# Reshaping a nanobody against a ComGF family competence protein

The target was a ComGF family competence protein from Psychrobacillus, possibly a single domain of it, and the binder was a nanobody of 125 residues.

Target sequence: MVLIMWSLYTTEKKVTDPQEVEWGLFIQYVEAYLNNVDSIMVQKSQPGIRFIKEGEEFDVEYASNVIRKQKNRLGNEPLLLNVQALKVSMEGQNITFFVTFFNGQQKEHTMYVTYSK

Starting nanobody: QVQLVETGGGLVQTGGSLRLSCKASGRTSDLGTMGWFRQAPGKERDFVAKILLNDGSTTYADSVKGRFTISRDNASNMVYLLMNNLKPEDTAVYYCAASPFLIGNRPRPSLFQYWGQGTQVTVSS

A model of the two together, with the target as the first chain:
Amino acid sequence: MVLIMWSLYTTEKKVTDPQEVEWGLFIQYVEAYLNNVDSIMVQKSQPGIRFIKEGEEFDVEYASNVIRKQKNRLGNEPLLLNVQALKVSMEGQNITFFVTFFNGQQKEHTMYVTYSK
Amino acid sequence: QVQLVETGGGLVQTGGSLRLSCKASGRTSDLGTMGWFRQAPGKERDFVAKILLNDGSTTYADSVKGRFTISRDNASNMVYLLMNNLKPEDTAVYYCAASPFLIGNRPRPSLFQYWGQGTQVTVSS
């Protein structure tokens, strides 16, 4: 009885935390795009990445309090809100996103890039 | 911007060797990949070899594997193509190319933003 109630409480809290949900969705979204890319770079002047996938150019980058996606340098699809800063590093095929939110929380995640065969 | 200048082309007999050099100048710190392409008369520009500047990993076209070696000198911003056991089919203009991207397993000319002027390699029978 108590273990079931504790498990339900813990699960409900994780599911209802808006920032944790948004972070998880953001990471899942970007990781899905980093499979089978043709080429990738870490952007220098605007924090983010640029990659070529199936003949299309994508940006995932910091812009005005969000991390956004562009396709062929067009559009403004927000992927993550309330972002104060983004830093991106890459070592080998590992890309690390360091994100600071306006509430002071910091999140870090390392993603693996795969190249198309 | 980045400028690329090739040297080392020439005439060589079948079975011979040449080493091509490519010097990069300008904003070279932003480069992710350097490589070589070649173009025979009447043909499209074909991939030869590339090197990723972040970890030194290399990729070769099947037709040159085991005969050609790409290498890099970080201090001088030089990339080399050592061509051994040359064949008449290797006759082409060889181009140095560079990209700010790390380029994966399908290197194509459209993925490279910077190009050298080319250097002729002629392999006689």

The starting design sat against the target mainly through CDR3. Its P100 lay on target M41, and F101 covered the neighboring strand surface. L102 and G104 formed backbone-to-backbone hydrogen bonds with target I40 and D38. N105 and R106 hydrogen-bonded to the backbone of target S116 and K117, and R108 formed a salt bridge with target D38. From CDR2, N54 reached the backbone of target G92.

All structures and binding effects here came from computational prediction, not experiment. Numbering runs sequentially along each chain rather than by an antibody scheme. Replacements were always in the nanobody, and each variant was compared with the parent sequence, the best design up to that point.

## 1. N54Y + I103G + G104R

In CDR2, N54 hydrogen-bonded to target G92. In CDR3, I103 grazed target D38, S39 and Y115, while G104 paired with the D38 backbone. Predicted binding was far weaker, and the parent sequence stayed. The variant could not be placed reliably on the target. Arginine may have crowded the close backbone approach that glycine allowed, but no replacement was isolated.

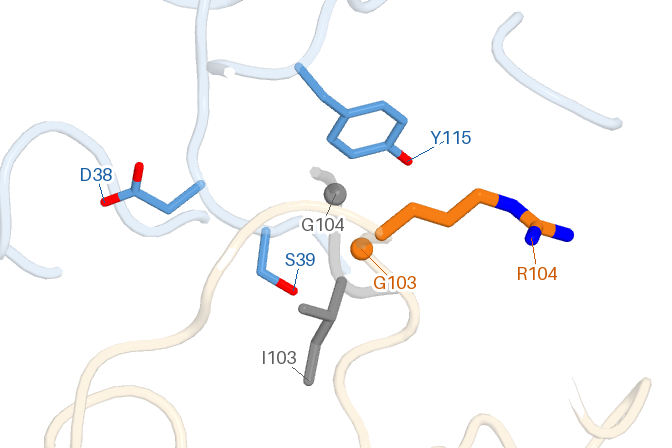
I103G and G104R near target D38, S39 and Y115, with old side chains gray, new ones orange and target residues blue. Each close-up shows one of several predicted models, with close polar atoms joined by dashes; only those that persist from model to model count as bonds in the text.

## 2. L102H + R106K

L102 lay against target I40 and M90, and R106 against target K117. The variant was predicted to bind more tightly and became the parent sequence. H102 kept the backbone bond to I40 and the contact with M90. K106 left K117 and formed a salt bridge with target D38, which R108 gave up. Trading a positive neighbor for a negative one may have suited lysine, although either replacement could have supplied the gain.

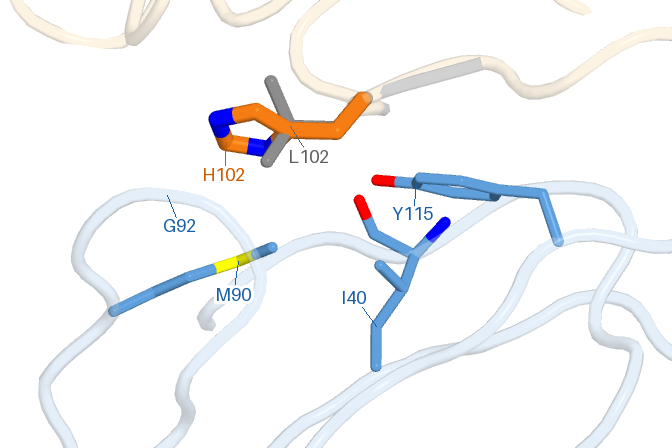
L102H beside target I40, M90, G92 and Y115.

## 3. F101L + G104Y

F101 spread across target S39, I40, M41, R50 and I52, and G104 bonded to the D38 backbone. The pair was expected to hurt greatly and was dropped. No dependable binding arrangement emerged. As in variant 1, bulk at position 104 was a plausible cause, though the smaller side chain at 101 could also have mattered.

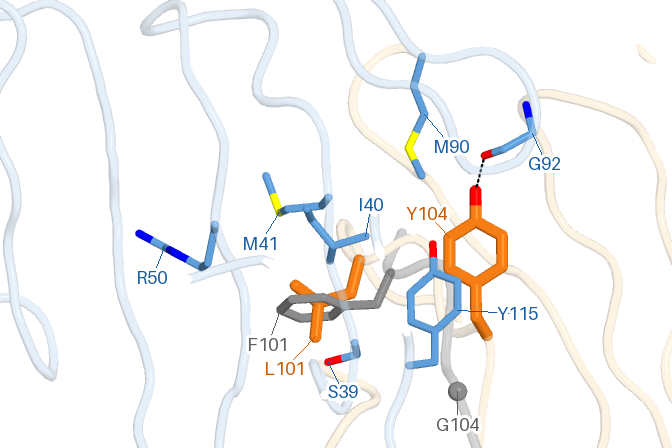
F101L and G104Y with target S39, I40, M41, R50, M90, G92 and Y115.

## 4. F101R

The ring lying over that same strand surface gave way to a long, charged side chain. Predicted binding was about the same, so the parent sequence stood. R101 retained contact with target S39 and M41 and gained a salt bridge to target E57, but came near the like-charged target R73. H102 also settled against target I40. The gains probably offset the repulsion and lost ring contacts.

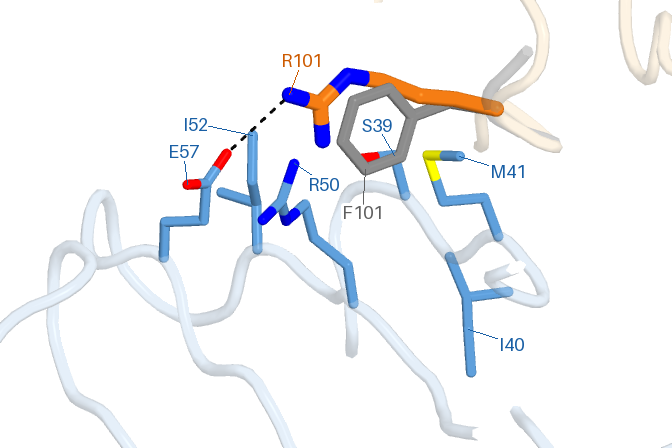
F101R among target S39, I40, M41, R50, I52 and E57.

## 5. F101G

This replacement removed the side chain that covered target S39, I40, M41, R50 and I52. It was predicted to be very harmful and was not kept. G101 only brushed target I40 and M41, although binder R108 regained its salt bridge with target D38. Unlike arginine, glycine offered nothing in place of the ring, suggesting that this surface needed a substantial side chain.

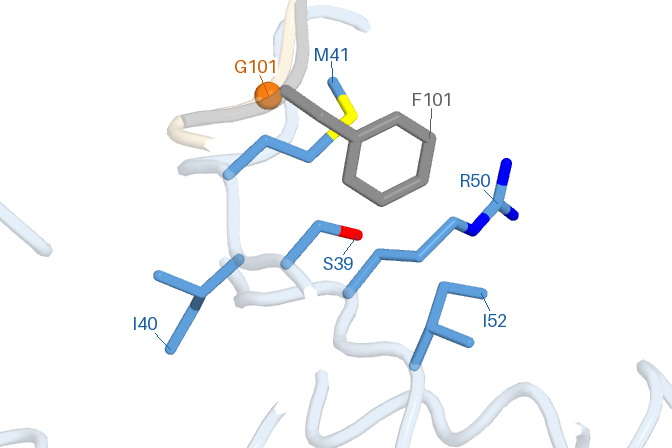
F101G with target S39, I40, M41, R50 and I52.

## 6. I103L

I103, in light contact with target D38, S39 and Y115, was exchanged for its isomer. Predicted binding was much weaker, and isoleucine stayed. L103 skimmed the same residues, so the contacts did not explain the loss. Isoleucine branches closer to the backbone, which may have helped shape the loop.

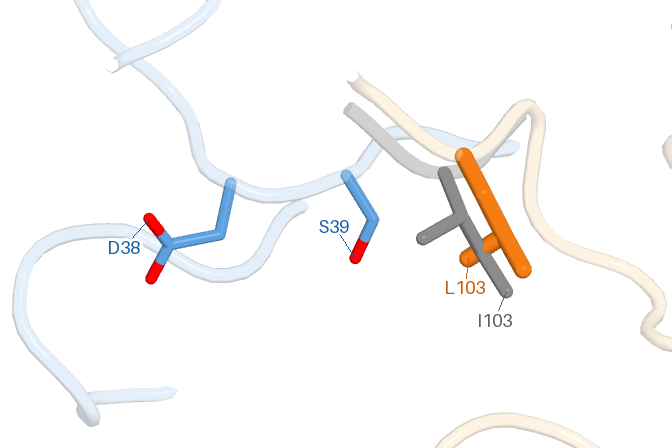
I103L next to target D38 and S39.

## 7. L52R

L52, in CDR2, had no consistent contact with the target. The replacement was expected to help and entered the parent sequence. R52 reached target Y115, while N54 drew against target G92 and H102 against target I40. Arginine is long and its flat, charged tip can lie against an aromatic ring, so it probably bridged a gap that leucine could not.

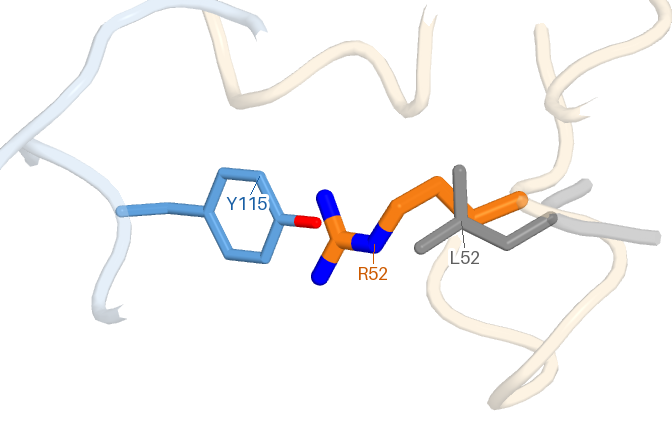
L52R beside target Y115.

## 8. P107R

P107 sat in CDR3 without a lasting target contact. The replacement was predicted to be harmless but no improvement, and was not adopted. R107 found no partner either. I103 moved onto target S39, while N54 lay less closely against target G92 and K106 lost its salt bridge to target D38. These small shifts may have canceled out.

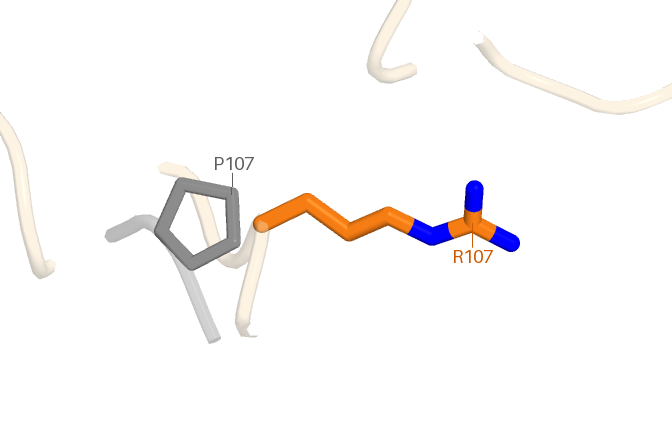
P107R, with no target residue near enough to be drawn.

## 9. F101M + H102I

F101 covered its strand surface, and H102 rested on target I40 and M90. The variant was predicted to bind more weakly and was set aside. M101 reached the same residues as phenylalanine. I102 kept the backbone bond but lost the side-chain contacts with I40 and M90, a possible reason for the decline. K106 also shifted from target D38 to K117, leaving D38 to binder R108.

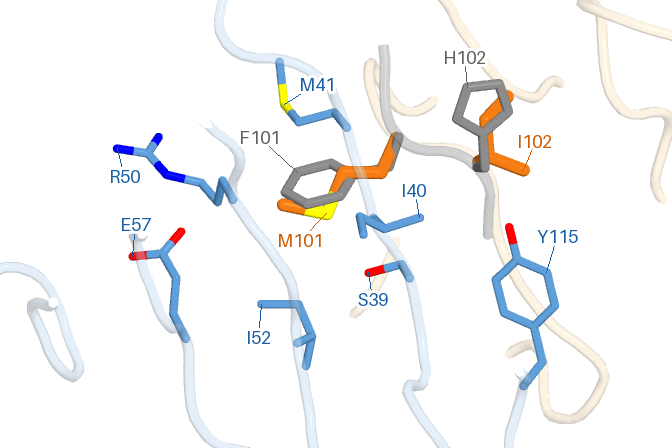
F101M and H102I with target S39, I40, M41, R50, I52, E57 and Y115.

## 10. N54R + I103L + L111Y

N54 bonded to target G92, I103 grazed target D38, S39 and Y115, and L111 in CDR3 brushed target S39 and I52. Together the replacements were expected to hurt badly, and the parent sequence remained. The prediction settled on no trustworthy complex. I103L had been damaging alone, so little could be concluded about the other two.

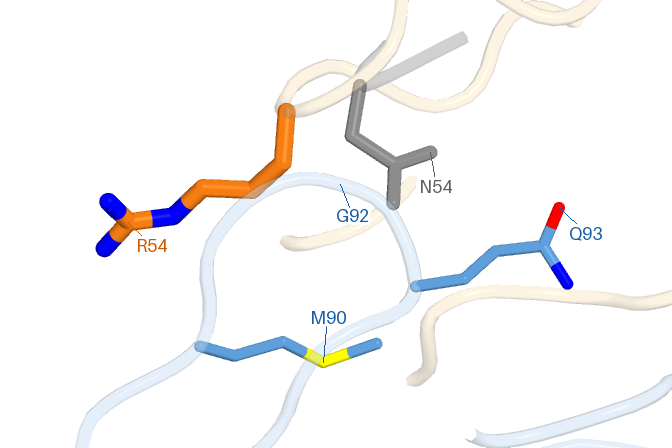
N54R near target M90, G92 and Q93.

## 11. F101W

The ring over target S39, I40, M41, R50 and I52 was enlarged. Predicted binding was essentially unchanged, and phenylalanine was retained. W101 kept those contacts and added target F51, while binder D30 in CDR1 lost touch with target K44. The site apparently had room for a larger ring without rewarding it.

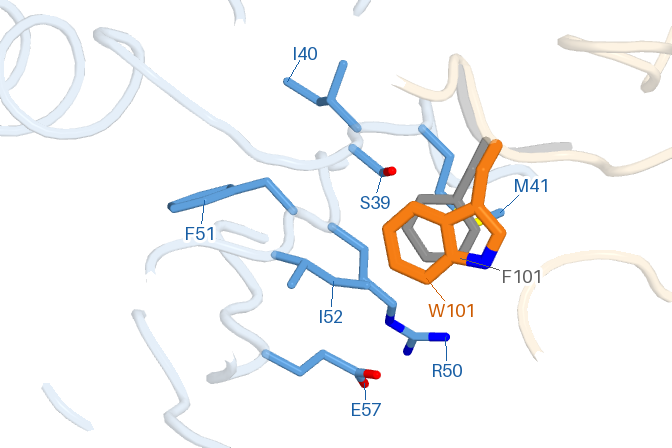
F101W over target S39, I40, M41, R50, F51, I52 and E57.

## 12. R52F + N54K + L111F

R52 lay against target Y115, N54 bonded to target G92, and L111 skimmed target S39 and I52. The variant was predicted to bind far more weakly and was discarded. F52 hardly reached Y115, K54 had no stable contact, and K106 lost its salt bridge. F111 gained contact with target D38 and I52, which apparently could not make up for the loosened CDR2.

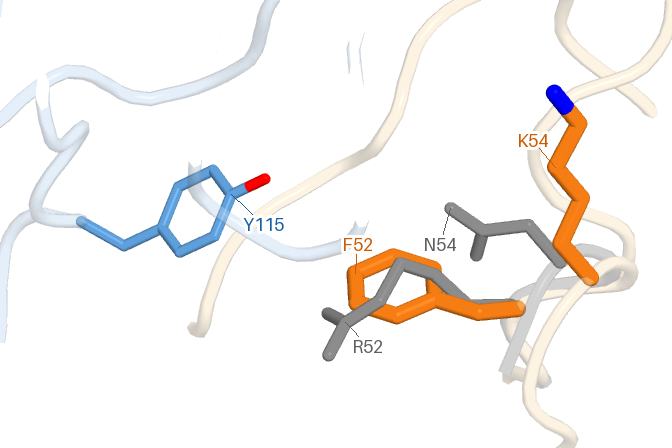
N54K and R52F near target Y115, with the old binder laid onto the new pose.

## 13. H102W + I103Q

H102 rested on target I40 and M90, and I103 lightly touched target D38, S39 and Y115. The pair was predicted to be very harmful and was not carried forward. W102 preserved the histidine's contacts, Q103 met S39, and R108 took over the D38 salt bridge from K106. The contacts gave no clear explanation, though variant 6 made the loss of isoleucine a suspect.

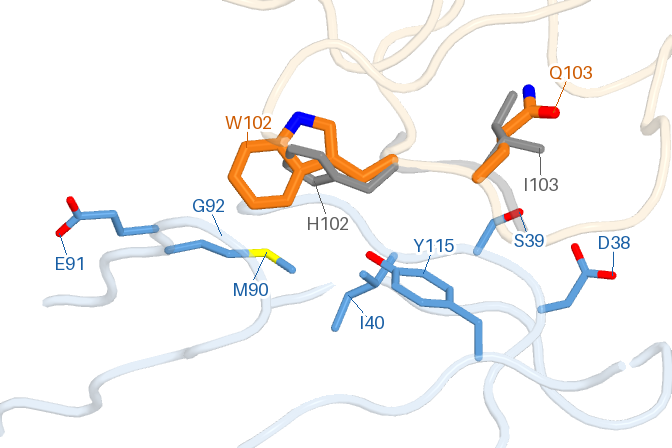
H102W and I103Q with target D38, S39, I40, M90, E91, G92 and Y115.

## 14. P100S

P100 lay against target M41. The replacement was expected neither to help nor to hurt, and the parent sequence was unchanged. S100 still touched M41, while N54 eased away from target G92. The rigid proline ring seemed dispensable here.

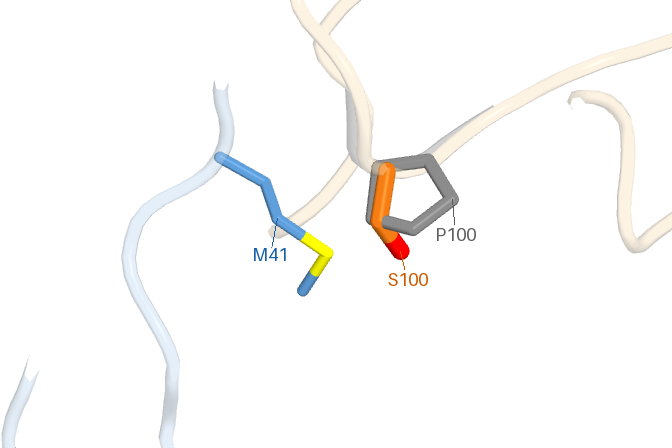
P100S beside target M41.

## 15. P100D + P107R + L111N

P100 touched target M41, P107 had no regular partner, and L111 grazed target S39 and I52. Predicted binding was stronger, and this variant became the parent sequence. D100 stayed against M41, and neither R107 nor N111 held a target contact. I103 moved onto S39 and K106 lost its salt bridge, as with P107R alone, which had been neutral. The contacts did not explain the gain, which may have involved loop shape.

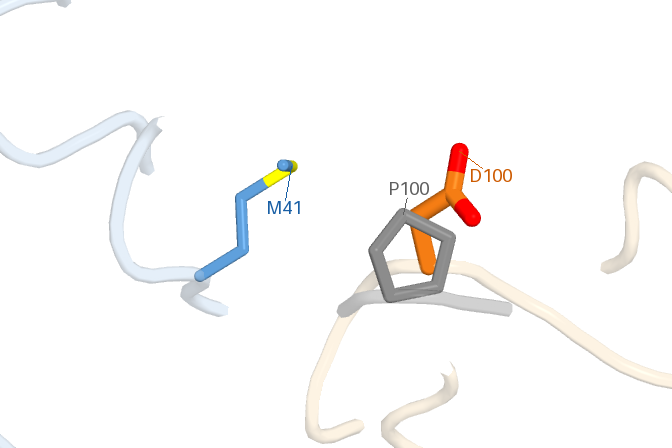
P100D beside target M41.

## 16. R52W

R52 rested against target Y115. The variant was predicted to bind more weakly, so arginine stayed. W52 touched both Y115 and target Q93, and K106 recovered its salt bridge with target D38, but I103 slipped off target S39. Arginine's charge or flexibility may have mattered more than a broader contact.

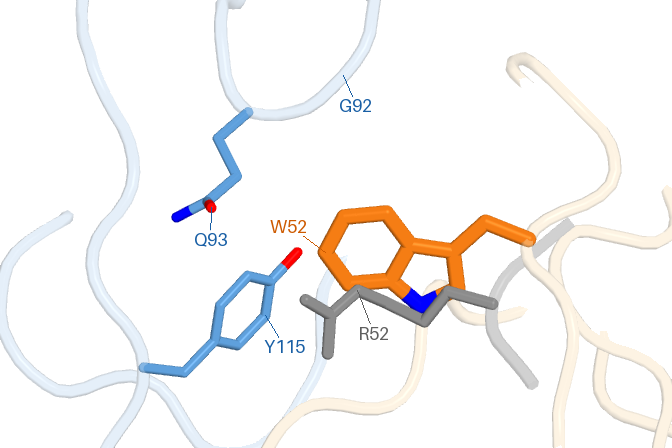
R52W near target G92, Q93 and Y115.

## The final design and what the target favored

The best design was variant 15, carrying L52R + P100D + L102H + R106K + P107R + L111N. It was predicted to bind far more tightly than the starting nanobody, with a confidently modelled interface.

Final nanobody: QVQLVETGGGLVQTGGSLRLSCKASGRTSDLGTMGWFRQAPGKERDFVAKIRLNDGSTTYADSVKGRFTISRDNASNMVYLLMNNLKPEDTAVYYCAASDFHIGNKRRPSNFQYWGQGTQVTVSS

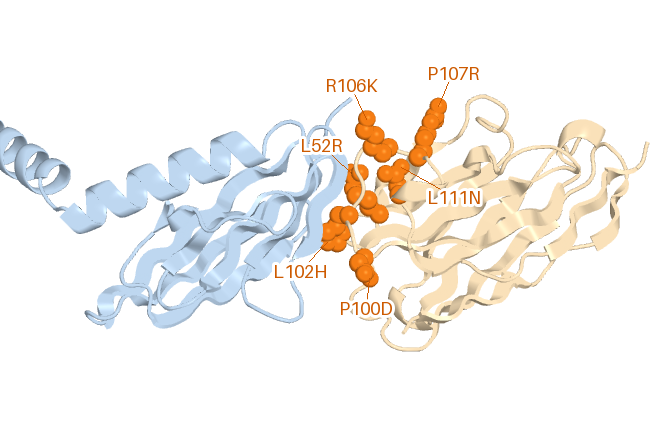
The final complex, with the target pale blue, the binder pale orange and side chains that differ from the start as orange spheres.

The predictions favored a CDR3 laid along the target strand from D38 to M41, held by backbone bonds from binder H102 and G104. Position 101 needed a large side chain, with phenylalanine, tryptophan and arginine faring alike. Histidine suited position 102, against target I40 and M90, while position 100 accepted small polar residues beside target M41. Around this core, binder R52 met target Y115, N54 and N105 bonded to the backbone of target G92 and S116, and D30 touched target K44. Binder K106 stayed near target D38, but a salt bridge there was not required.

The predictions argued against glycine at 101, tryptophan at 52 and even the conservative loss of isoleucine at 103. Large residues at 104 and replacements of N54 also looked risky, although they were only tried in combinations.